Q: The target is an L,D-TPase catalytic domain-containing protein from Streptomycetaceae: MAAWAVLTALALTPAALTGELAGAQAPATTLVFDKNPDDPTDSTLSVRQGGGLRATYRAGSGLGVQDDCARAKGWIPDGNWRIRSSTRTYDGNLIKGYAVHLQDMPCSRGTVTRTEMFIHSETDRDGGEGTSEARRWDGPGDYESNGCVKLDPADIEELFRLLDRIGWPTHLRVVP

The starting minibinder is: QPPRTFEELIEALKETAEELELESAGREAAEMYREFAREQGEDVTDEEIDDFVFDFYYHFRRF

This is the structural model for those sequences.
Amino acid sequence: MAAWAVLTALALTPAALTGELAGAQAPATTLVFDKNPDDPTDSTLSVRQGGGLRATYRAGSGLGVQDDCARAKGWIPDGNWRIRSSTRTYDGNLIKGYAVHLQDMPCSRGTVTRTEMFIHSETDRDGGEGTSEARRWDGPGDYESNGCVKLDPADIEELFRLLDRIGWPTHLRVVP
Amino acid sequence: QPPRTFEELIEALKETAEELELESAGREAAEMYREFAREQGEDVTDEEIDDFVFDFYYHFRRF
């Protein structure tokens, strides 16, 4: 009679449940910006997970200046850029709506620190597409920036929805 | 010396835009425009400042 009460205590070894929880890791998400020296306004931002490509987007960085030490003009330096925050409702002086704020990083020669670097678009402060003439997205010049990684409003909205679904990376990898 | 004419304002903003990253340049432009408008006796709203600063970047960011 007392031996059966001991068997219920052995059923409290939830090793299978613990192992299940420990084994439920999603594959890591990586975000890669591949700079295009032939046309920096036609560079590629890609989302990868578990070695598989999930999405690609056209993006650009800089004012056509391929010197990453040229403050406010040069494209984003290569490196592994930590993501500080992301929001759909950023309200900066020039950046509104969808924004991914990146760490500061020295340029390739170390002479200039590139600051205020983002992944962003030209959306309103609520994440909607702007309606003023200056905020319209209507040509390749819209991919130019002071160094931020810029993509069109529909693509950054899709990027945020995708990353919310599959998991946000911790960094942006920027490659030549 | 603060700019006294619109042309002086634009030249000051161009110099600032060449030296600062995007959001710092935008903040400085907003501050300069507000001060310029105040010296002209005008009280501008935050929305009017935002529109001016964005239009400045649209027209003059590629000096």

A: All structures and binding effects here come from computation, not measurement.

Q: The first trial makes the binder swaps T16V, E21D, L22V and F54M. T16 has no steady contact. On the target, E21 pairs with R114, L22 rests against L94, I95 and N146, and F54 meets R135. Is this harmful or helpful?

A: Very harmful, apparently: the prediction finds no reliable bound arrangement. No single swap can be blamed, and the starting design remains the current lead.

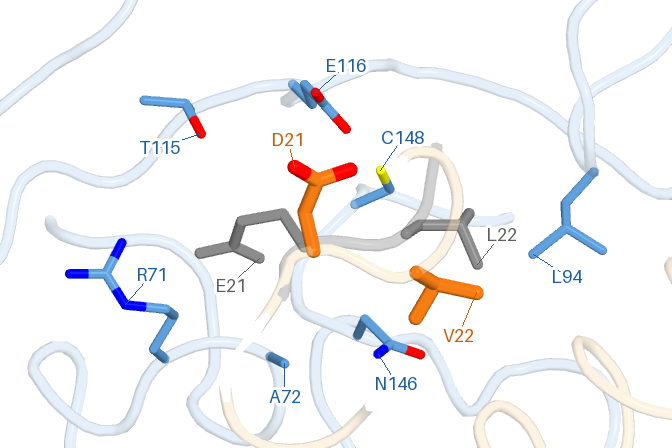
E21D and L22V overlaid on the earlier pose, with old side chains gray, new ones orange, and target residues, including R71, L94 and E116, blue. Dashes in these pictures mark polar contacts in a single prediction; a bond that most other predictions lack is treated as absent in the text.

Q: Next come L20H, E23Q, R27H and D55I. Binder E23 hydrogen-bonds to the target backbone at N93, L94 and I95; the others only graze the target. What happens to the bound state?

A: It is predicted to be greatly destabilised, with no dependable pose. Neutral glutamine may hold that backbone less well than a carboxylate, though the swap is not isolated.

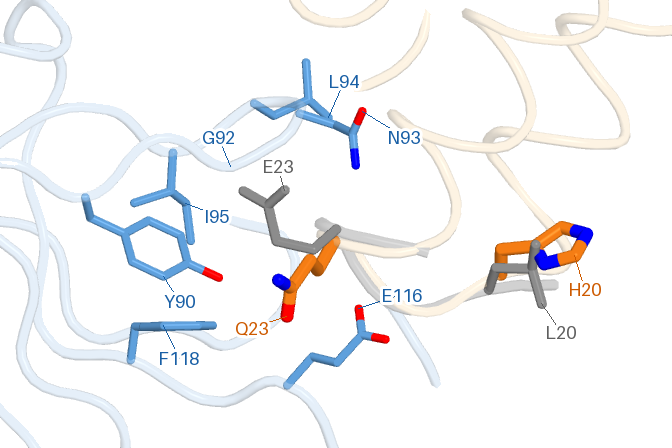
E23Q and L20H overlaid on the earlier pose, with target N93, L94 and I95.

Q: Could L22P alone boost binding? The leucine touches target L94, I95 and N146.

A: Yes, binding is predicted to improve, and this becomes the current lead. Proline sits against target I95, E116 and N146, while binder Y58 gains a hydrogen bond to target D138. The rigid ring may steady the start of the binder's second helix.

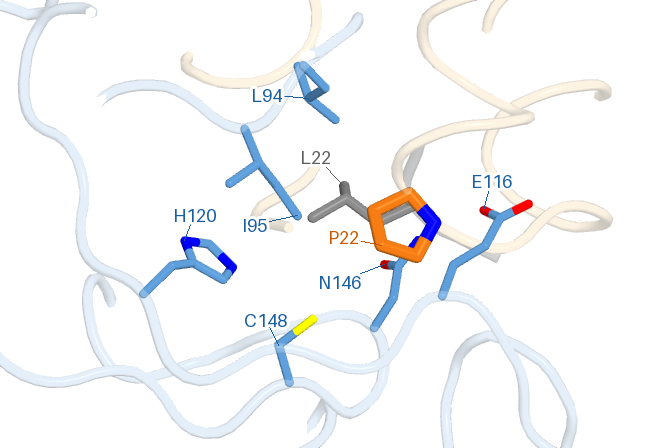
L22P with target I95, E116 and N146.

Q: Binder R62 forms a salt bridge with target D142 and touches G141 and E144. How does R62S alter recognition?

A: Predicted recognition worsens, so arginine stays. Of those contacts, serine keeps only E144. New contacts elsewhere seemingly cannot replace a positive charge beside this acidic patch.

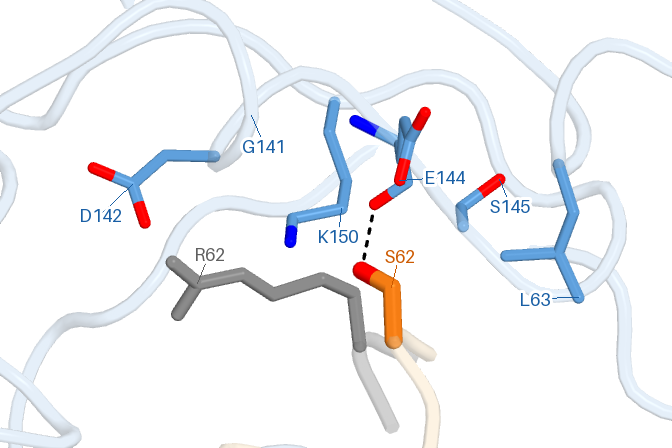
R62S with target G141, D142 and E144.

Q: Are P22H, G26A, F54H and R61F harmful or helpful? P22 meets target I95, E116 and N146, G26 and F54 contribute little contact, and R61 touches target L63 and hydrogen-bonds to the A72 backbone.

A: Harmful, the prediction suggests. Both histidines and the alanine reach target L94, but F61 has no steady partner and binder E23 loses a backbone bond to target N93. Those losses may outweigh the added packing.

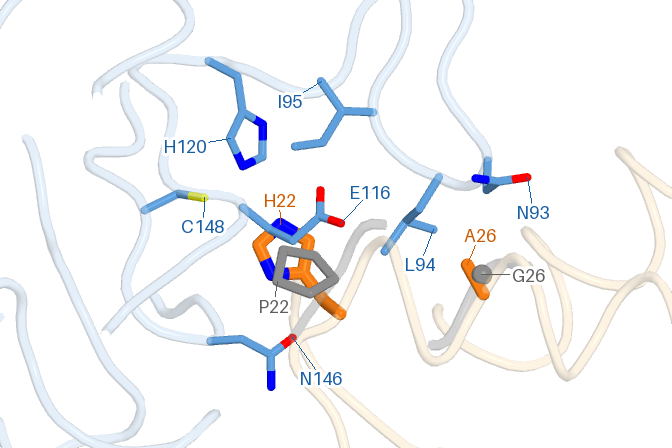
P22H and G26A with target N93, L94 and N146.

Q: How do E18D, S24T and Y58K affect the bound state? E18 pairs with target K73, while S24 and Y58 hydrogen-bond to target E116 and D138, respectively.

A: It is destabilised in the model. T24 keeps its bonds and K58 forms salt bridges with target E122 and D142, but the shorter D18 hardly reaches K73. Packing also thins at binder positions 21 to 23, which may cancel the benefit of the new bridges.

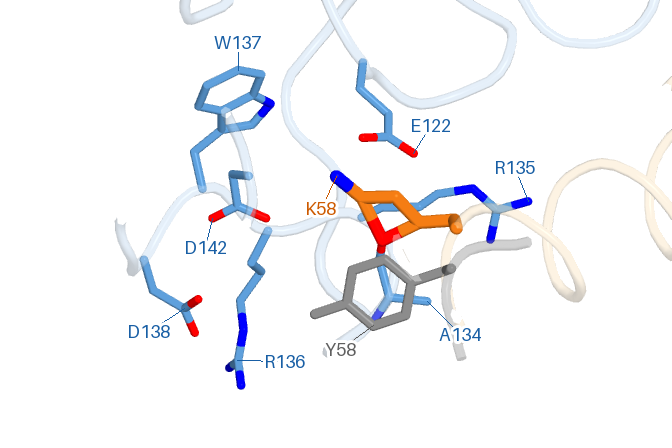
Y58K with target E122, R135 and D142.

Q: Could E21R, E23P and R27K strengthen binding? E21 pairs with target R114, E23 holds the target's N93 to I95 backbone, and R27 leans on N93.

A: No, predicted binding falls sharply, and no clear pose emerges. Plausibly, R21 is repelled by the target's arginines, while P23 lacks both the carboxylate and a backbone NH for hydrogen bonding.

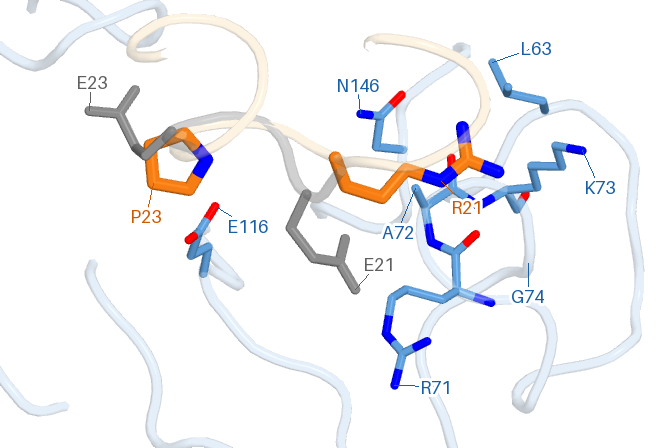
E23P and E21R overlaid on the earlier pose, with target R71, K73 and E116.

Q: How does Y58Q alter recognition, given the tyrosine's hydrogen bond to target D138?

A: Recognition is predicted to worsen. Glutamine only brushes target E122, and binder R62 and F63 lose packing against target E144 and H120, respectively. The tyrosine may help position the binder's tail.

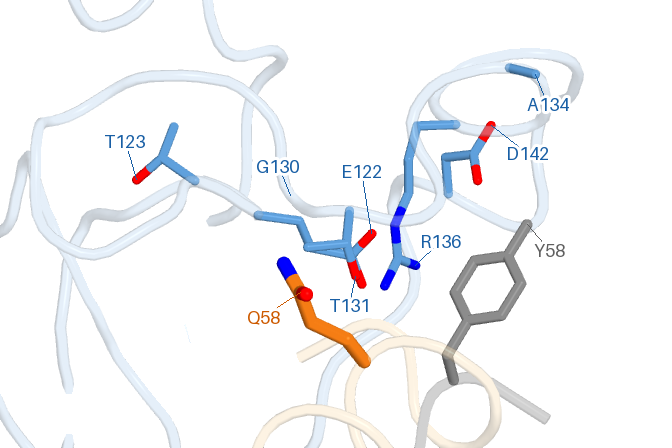
Y58Q with target E122, A134 and R136.

Q: Do E19D, S24N, D50N and D51M help or harm? S24 bonds to target E116, D50 pairs with target K96 and R125, and the other two make little contact.

A: They apparently do great harm, leaving no trustworthy predicted complex. Neutralising D50 and enlarging S24 are both possible causes.

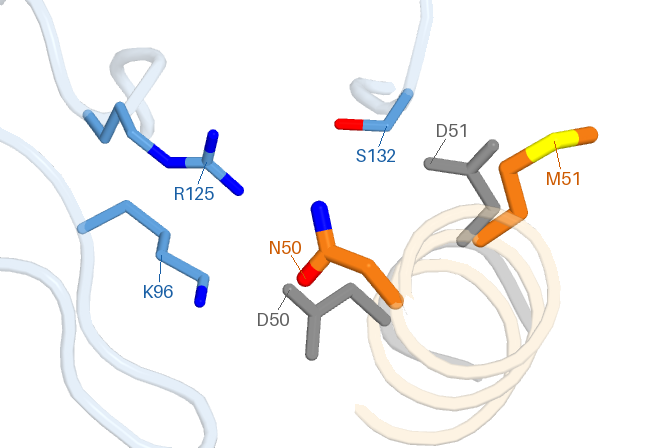
D51M and D50N overlaid on the earlier pose, with target K96, R125 and S132.

Q: What do L20N, S24R and G26A do to the bound state? L20 and G26 skim the target, while S24 bonds to target E116 through both backbone and side chain.

A: The modelled complex is strongly destabilised, with its pose unresolved. Arginine might seem to suit a glutamate partner, but it may be too bulky here. The other swaps could also contribute.

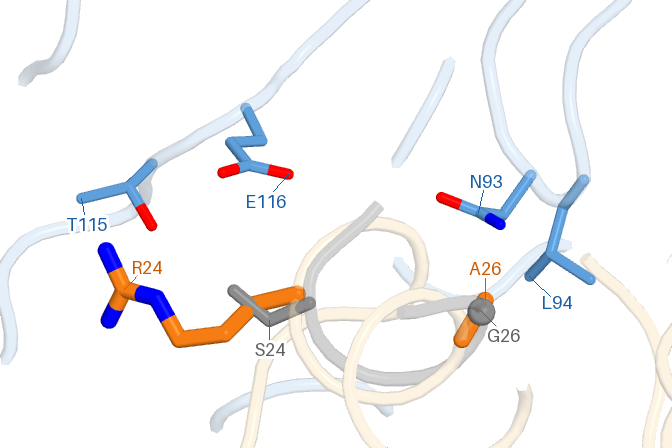
S24R and G26A with target N93, L94, T115 and E116.

Q: Could E21D, D50E and Y58F boost binding? On the target, E21 pairs with R114, D50 pairs with K96 and R125, and Y58 bonds to D138.

A: No, much weaker binding is expected, and no convincing pose remains to explain why. Every swap preserves charge, so side-chain length or the lost hydroxyl may matter. The current lead still carries only L22P.

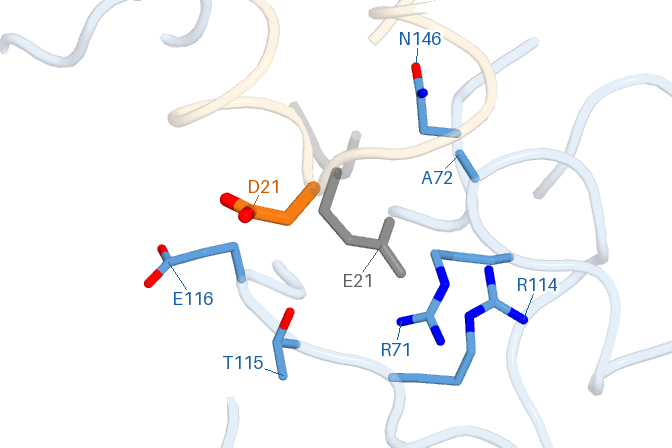
E21D with target R71, R114 and T115.

Q: How do E21D, P22V, R27K and A30K alter recognition? E21 touches target R71, T115 and E116 besides pairing with R114. P22 meets target I95, E116 and N146, R27 meets target N93, and A30 has no steady partner.

A: Predicted recognition improves greatly, and all four swaps enter the current lead. D21 forms a salt bridge with target R71 and a hydrogen bond to T115, despite lying near the negative E116. V22 nestles against target L94 and N146, its backbone bonding to E116. K30 hydrogen-bonds to target N93 as K27 withdraws. These polar contacts may explain the gain, but D21 and V22 also appear in the unsuccessful first trial, so context seems important.

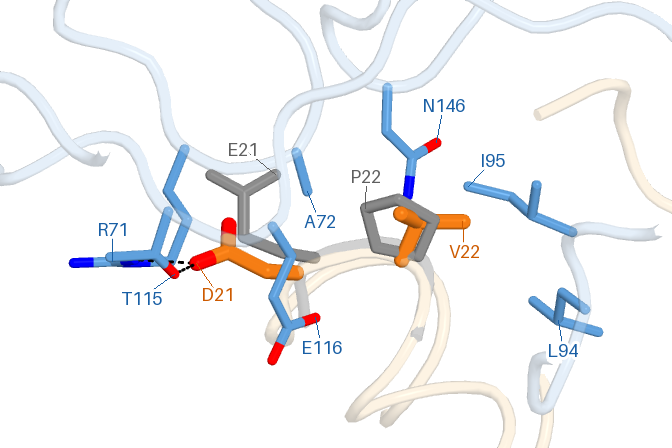
E21D and P22V with target R71, L94, T115 and E116.

Q: Binder R62 now forms salt bridges with target E122 and D142. Is R62L harmful or helpful?

A: Very harmful, by prediction. Leucine makes only a backbone hydrogen bond to target N146, and binder R61 loses its bond to target A72. As with serine, the likely cost is the missing positive charge.

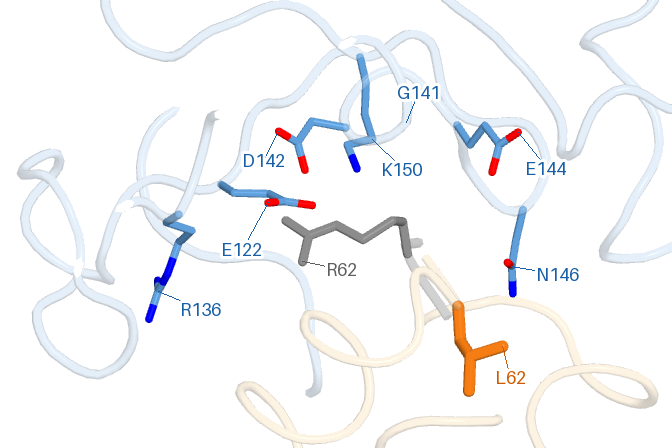
R62L with target E122, D142 and N146.

Q: How would you characterise the bound state with E23R, D50S, Y57M and R61Q? On the target, E23 holds the N93 to I95 backbone, D50 pairs with K96 and R125, Y57 covers L94, and R61 bonds to A72 and N146.

A: It is severely destabilised in the prediction, which cannot place the binder reliably. Arginine cannot accept backbone hydrogen bonds as glutamate does, but several anchors change together, so the cause is uncertain.

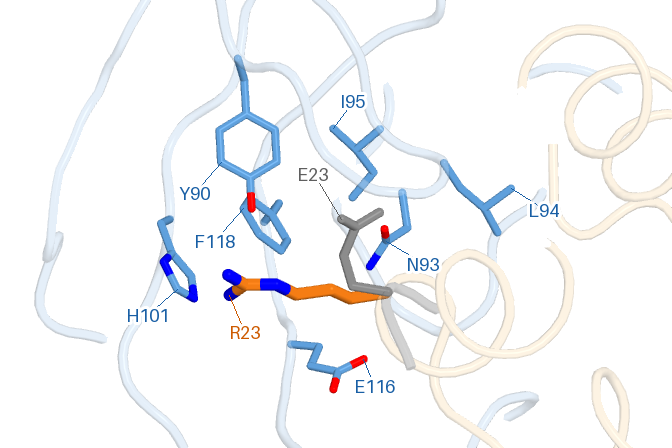
E23R overlaid on the earlier pose, with target N93, L94 and I95.

Q: Could L20E, R61Y and F63Y increase affinity? L20 grazes target A72 and N146, R61 bonds to both, and F63 touches target L94.

A: No, predicted affinity drops steeply. E20 remains peripheral and Y63 adds contacts with target I95 and H120, but Y61 holds nothing steadily. This echoes R61F, suggesting that an aromatic ring poorly replaces this arginine.

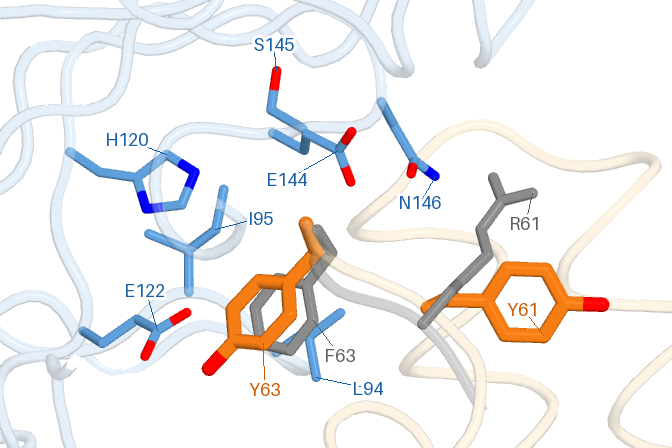
F63Y and R61Y with target L94, H120 and N146.

Q: How does D50H alone alter recognition? The aspartate pairs with target K96 and R125, though it lies near the negative D91.

A: Modelled recognition becomes far worse. Histidine loses both bridges and only skims the surface. Binder D21 also loses its bridge to target R71, and binder V22 and E23 their backbone bonds to target E116, so this charge may help seat the whole binder.

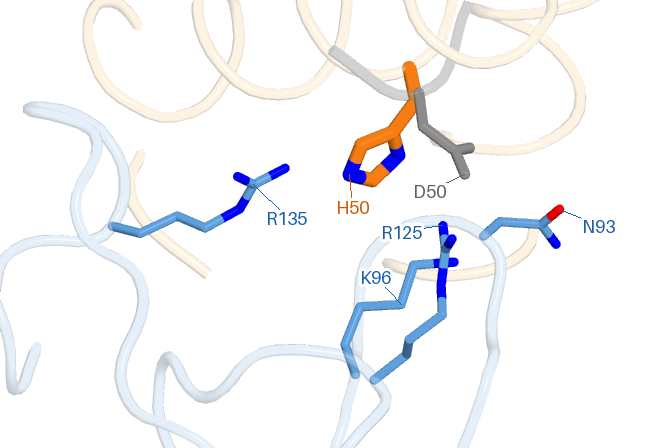
D50H with target K96 and R125.

Q: Are E18D, E19R and F54M harmful or helpful? Both glutamates now only brush the target around R71, and F54 has no steady contact.

A: Helpful, the prediction suggests, and all three join the current lead. D18 rests against target K73 and M54 against target L94, while R19 stays marginal. Flexible methionine may fit that leucine better than a rigid ring, although no swap is isolated.

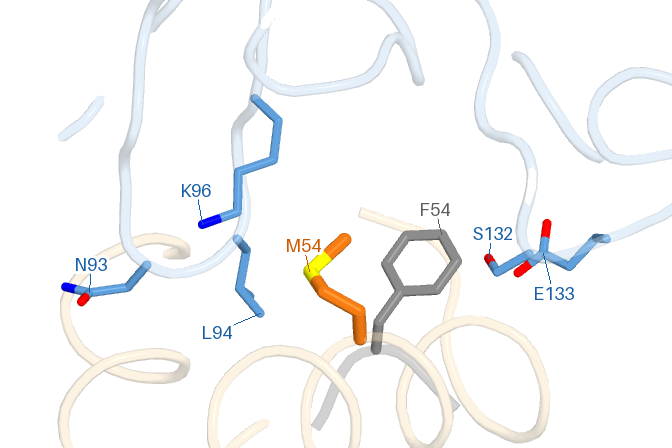
F54M with target N93, L94 and K96.

Q: What do E23N, Y58F and R61K do to the bound state? E23 holds the target's N93 to I95 backbone, Y58 now touches target R136, and R61 bonds to target A72 and N146.

A: It is predicted to be greatly destabilised. N23 keeps its own backbone bonds, but its side chain turns to target Y90. F58 shifts to target A134, and K61 loses the arginine's hydrogen bonds. Asparagine probably lacks the reach and charge, and lysine the bonding geometry, of the residues they replace.

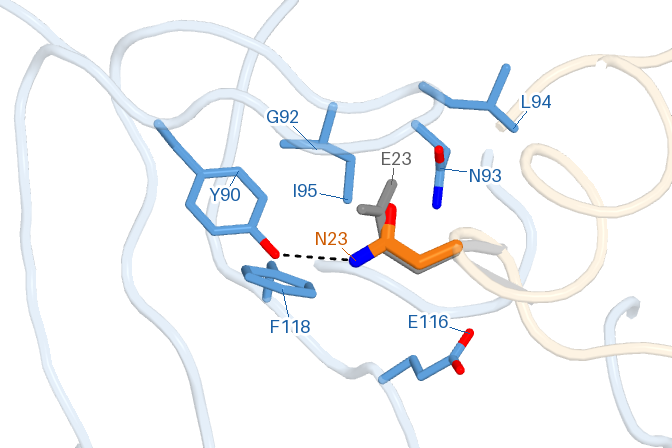
E23N with target Y90, N93 and E116.

Q: Could V22I boost binding? The valine touches target L94 and N146, and its backbone bonds to E116.

A: No, predicted binding declines. Isoleucine keeps those interactions, and binder D21 even gains a bond to the target's T115 backbone, so the contacts do not explain the result.

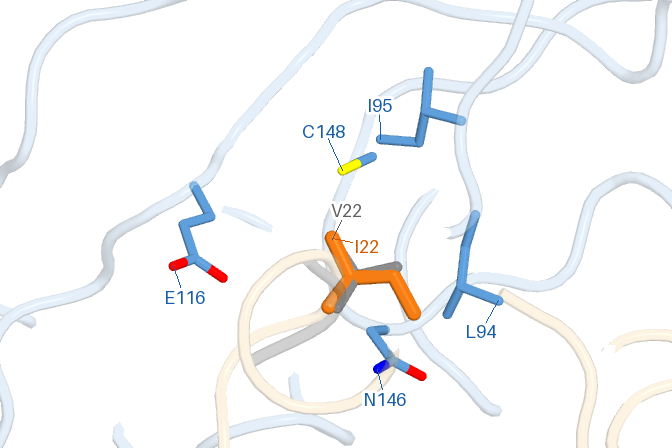
V22I with target L94, E116 and N146.

Q: Which design comes out best overall?

A: The one carrying E18D, E19R, E21D, L22V, R27K, A30K and F54M. It is predicted to bind far better than the start, with a confidently modelled interface: QPPRTFEELIEALKETADRLDVESAGKEAKEMYREFAREQGEDVTDEEIDDFVMDFYYHFRRF

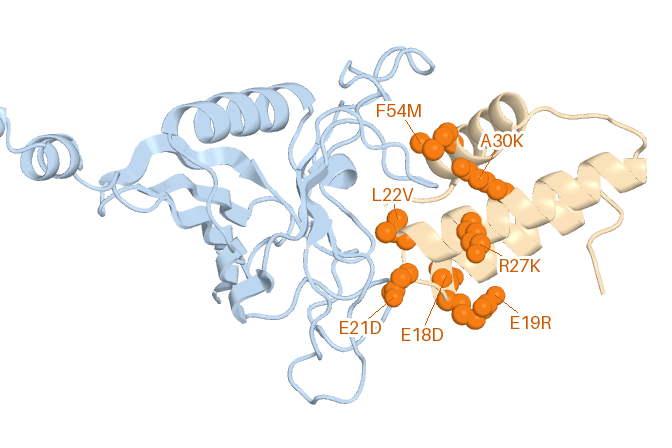
The final complex, with the target pale blue, the binder pale orange, and side chains that differ from the start as orange spheres.

Q: What does this target want from a binder?

A: The predictions favor a closely fitted segment at binder positions 21 to 24: an acid near target R71, a compact valine or proline against target N146, a glutamate holding the target's N93 to I95 backbone, and a serine bonding to target E116. Every variant altering 23 or 24 fares worse, though always alongside other swaps.

Single swaps give the clearest support for binder D50 facing target K96, binder R62 facing the acidic patch around target D142, and tyrosine at 58. Grouped swaps suggest keeping binder R61 for its hydrogen bonds, placing K30 at target N93, and surrounding target L94 with hydrophobic side chains such as M54, Y57 and F63.

The predictions disfavor removing the charges at 50 and 62, enlarging V22, and putting aromatic rings at 61. Extra contacts elsewhere do not appear to make up for a lost polar anchor.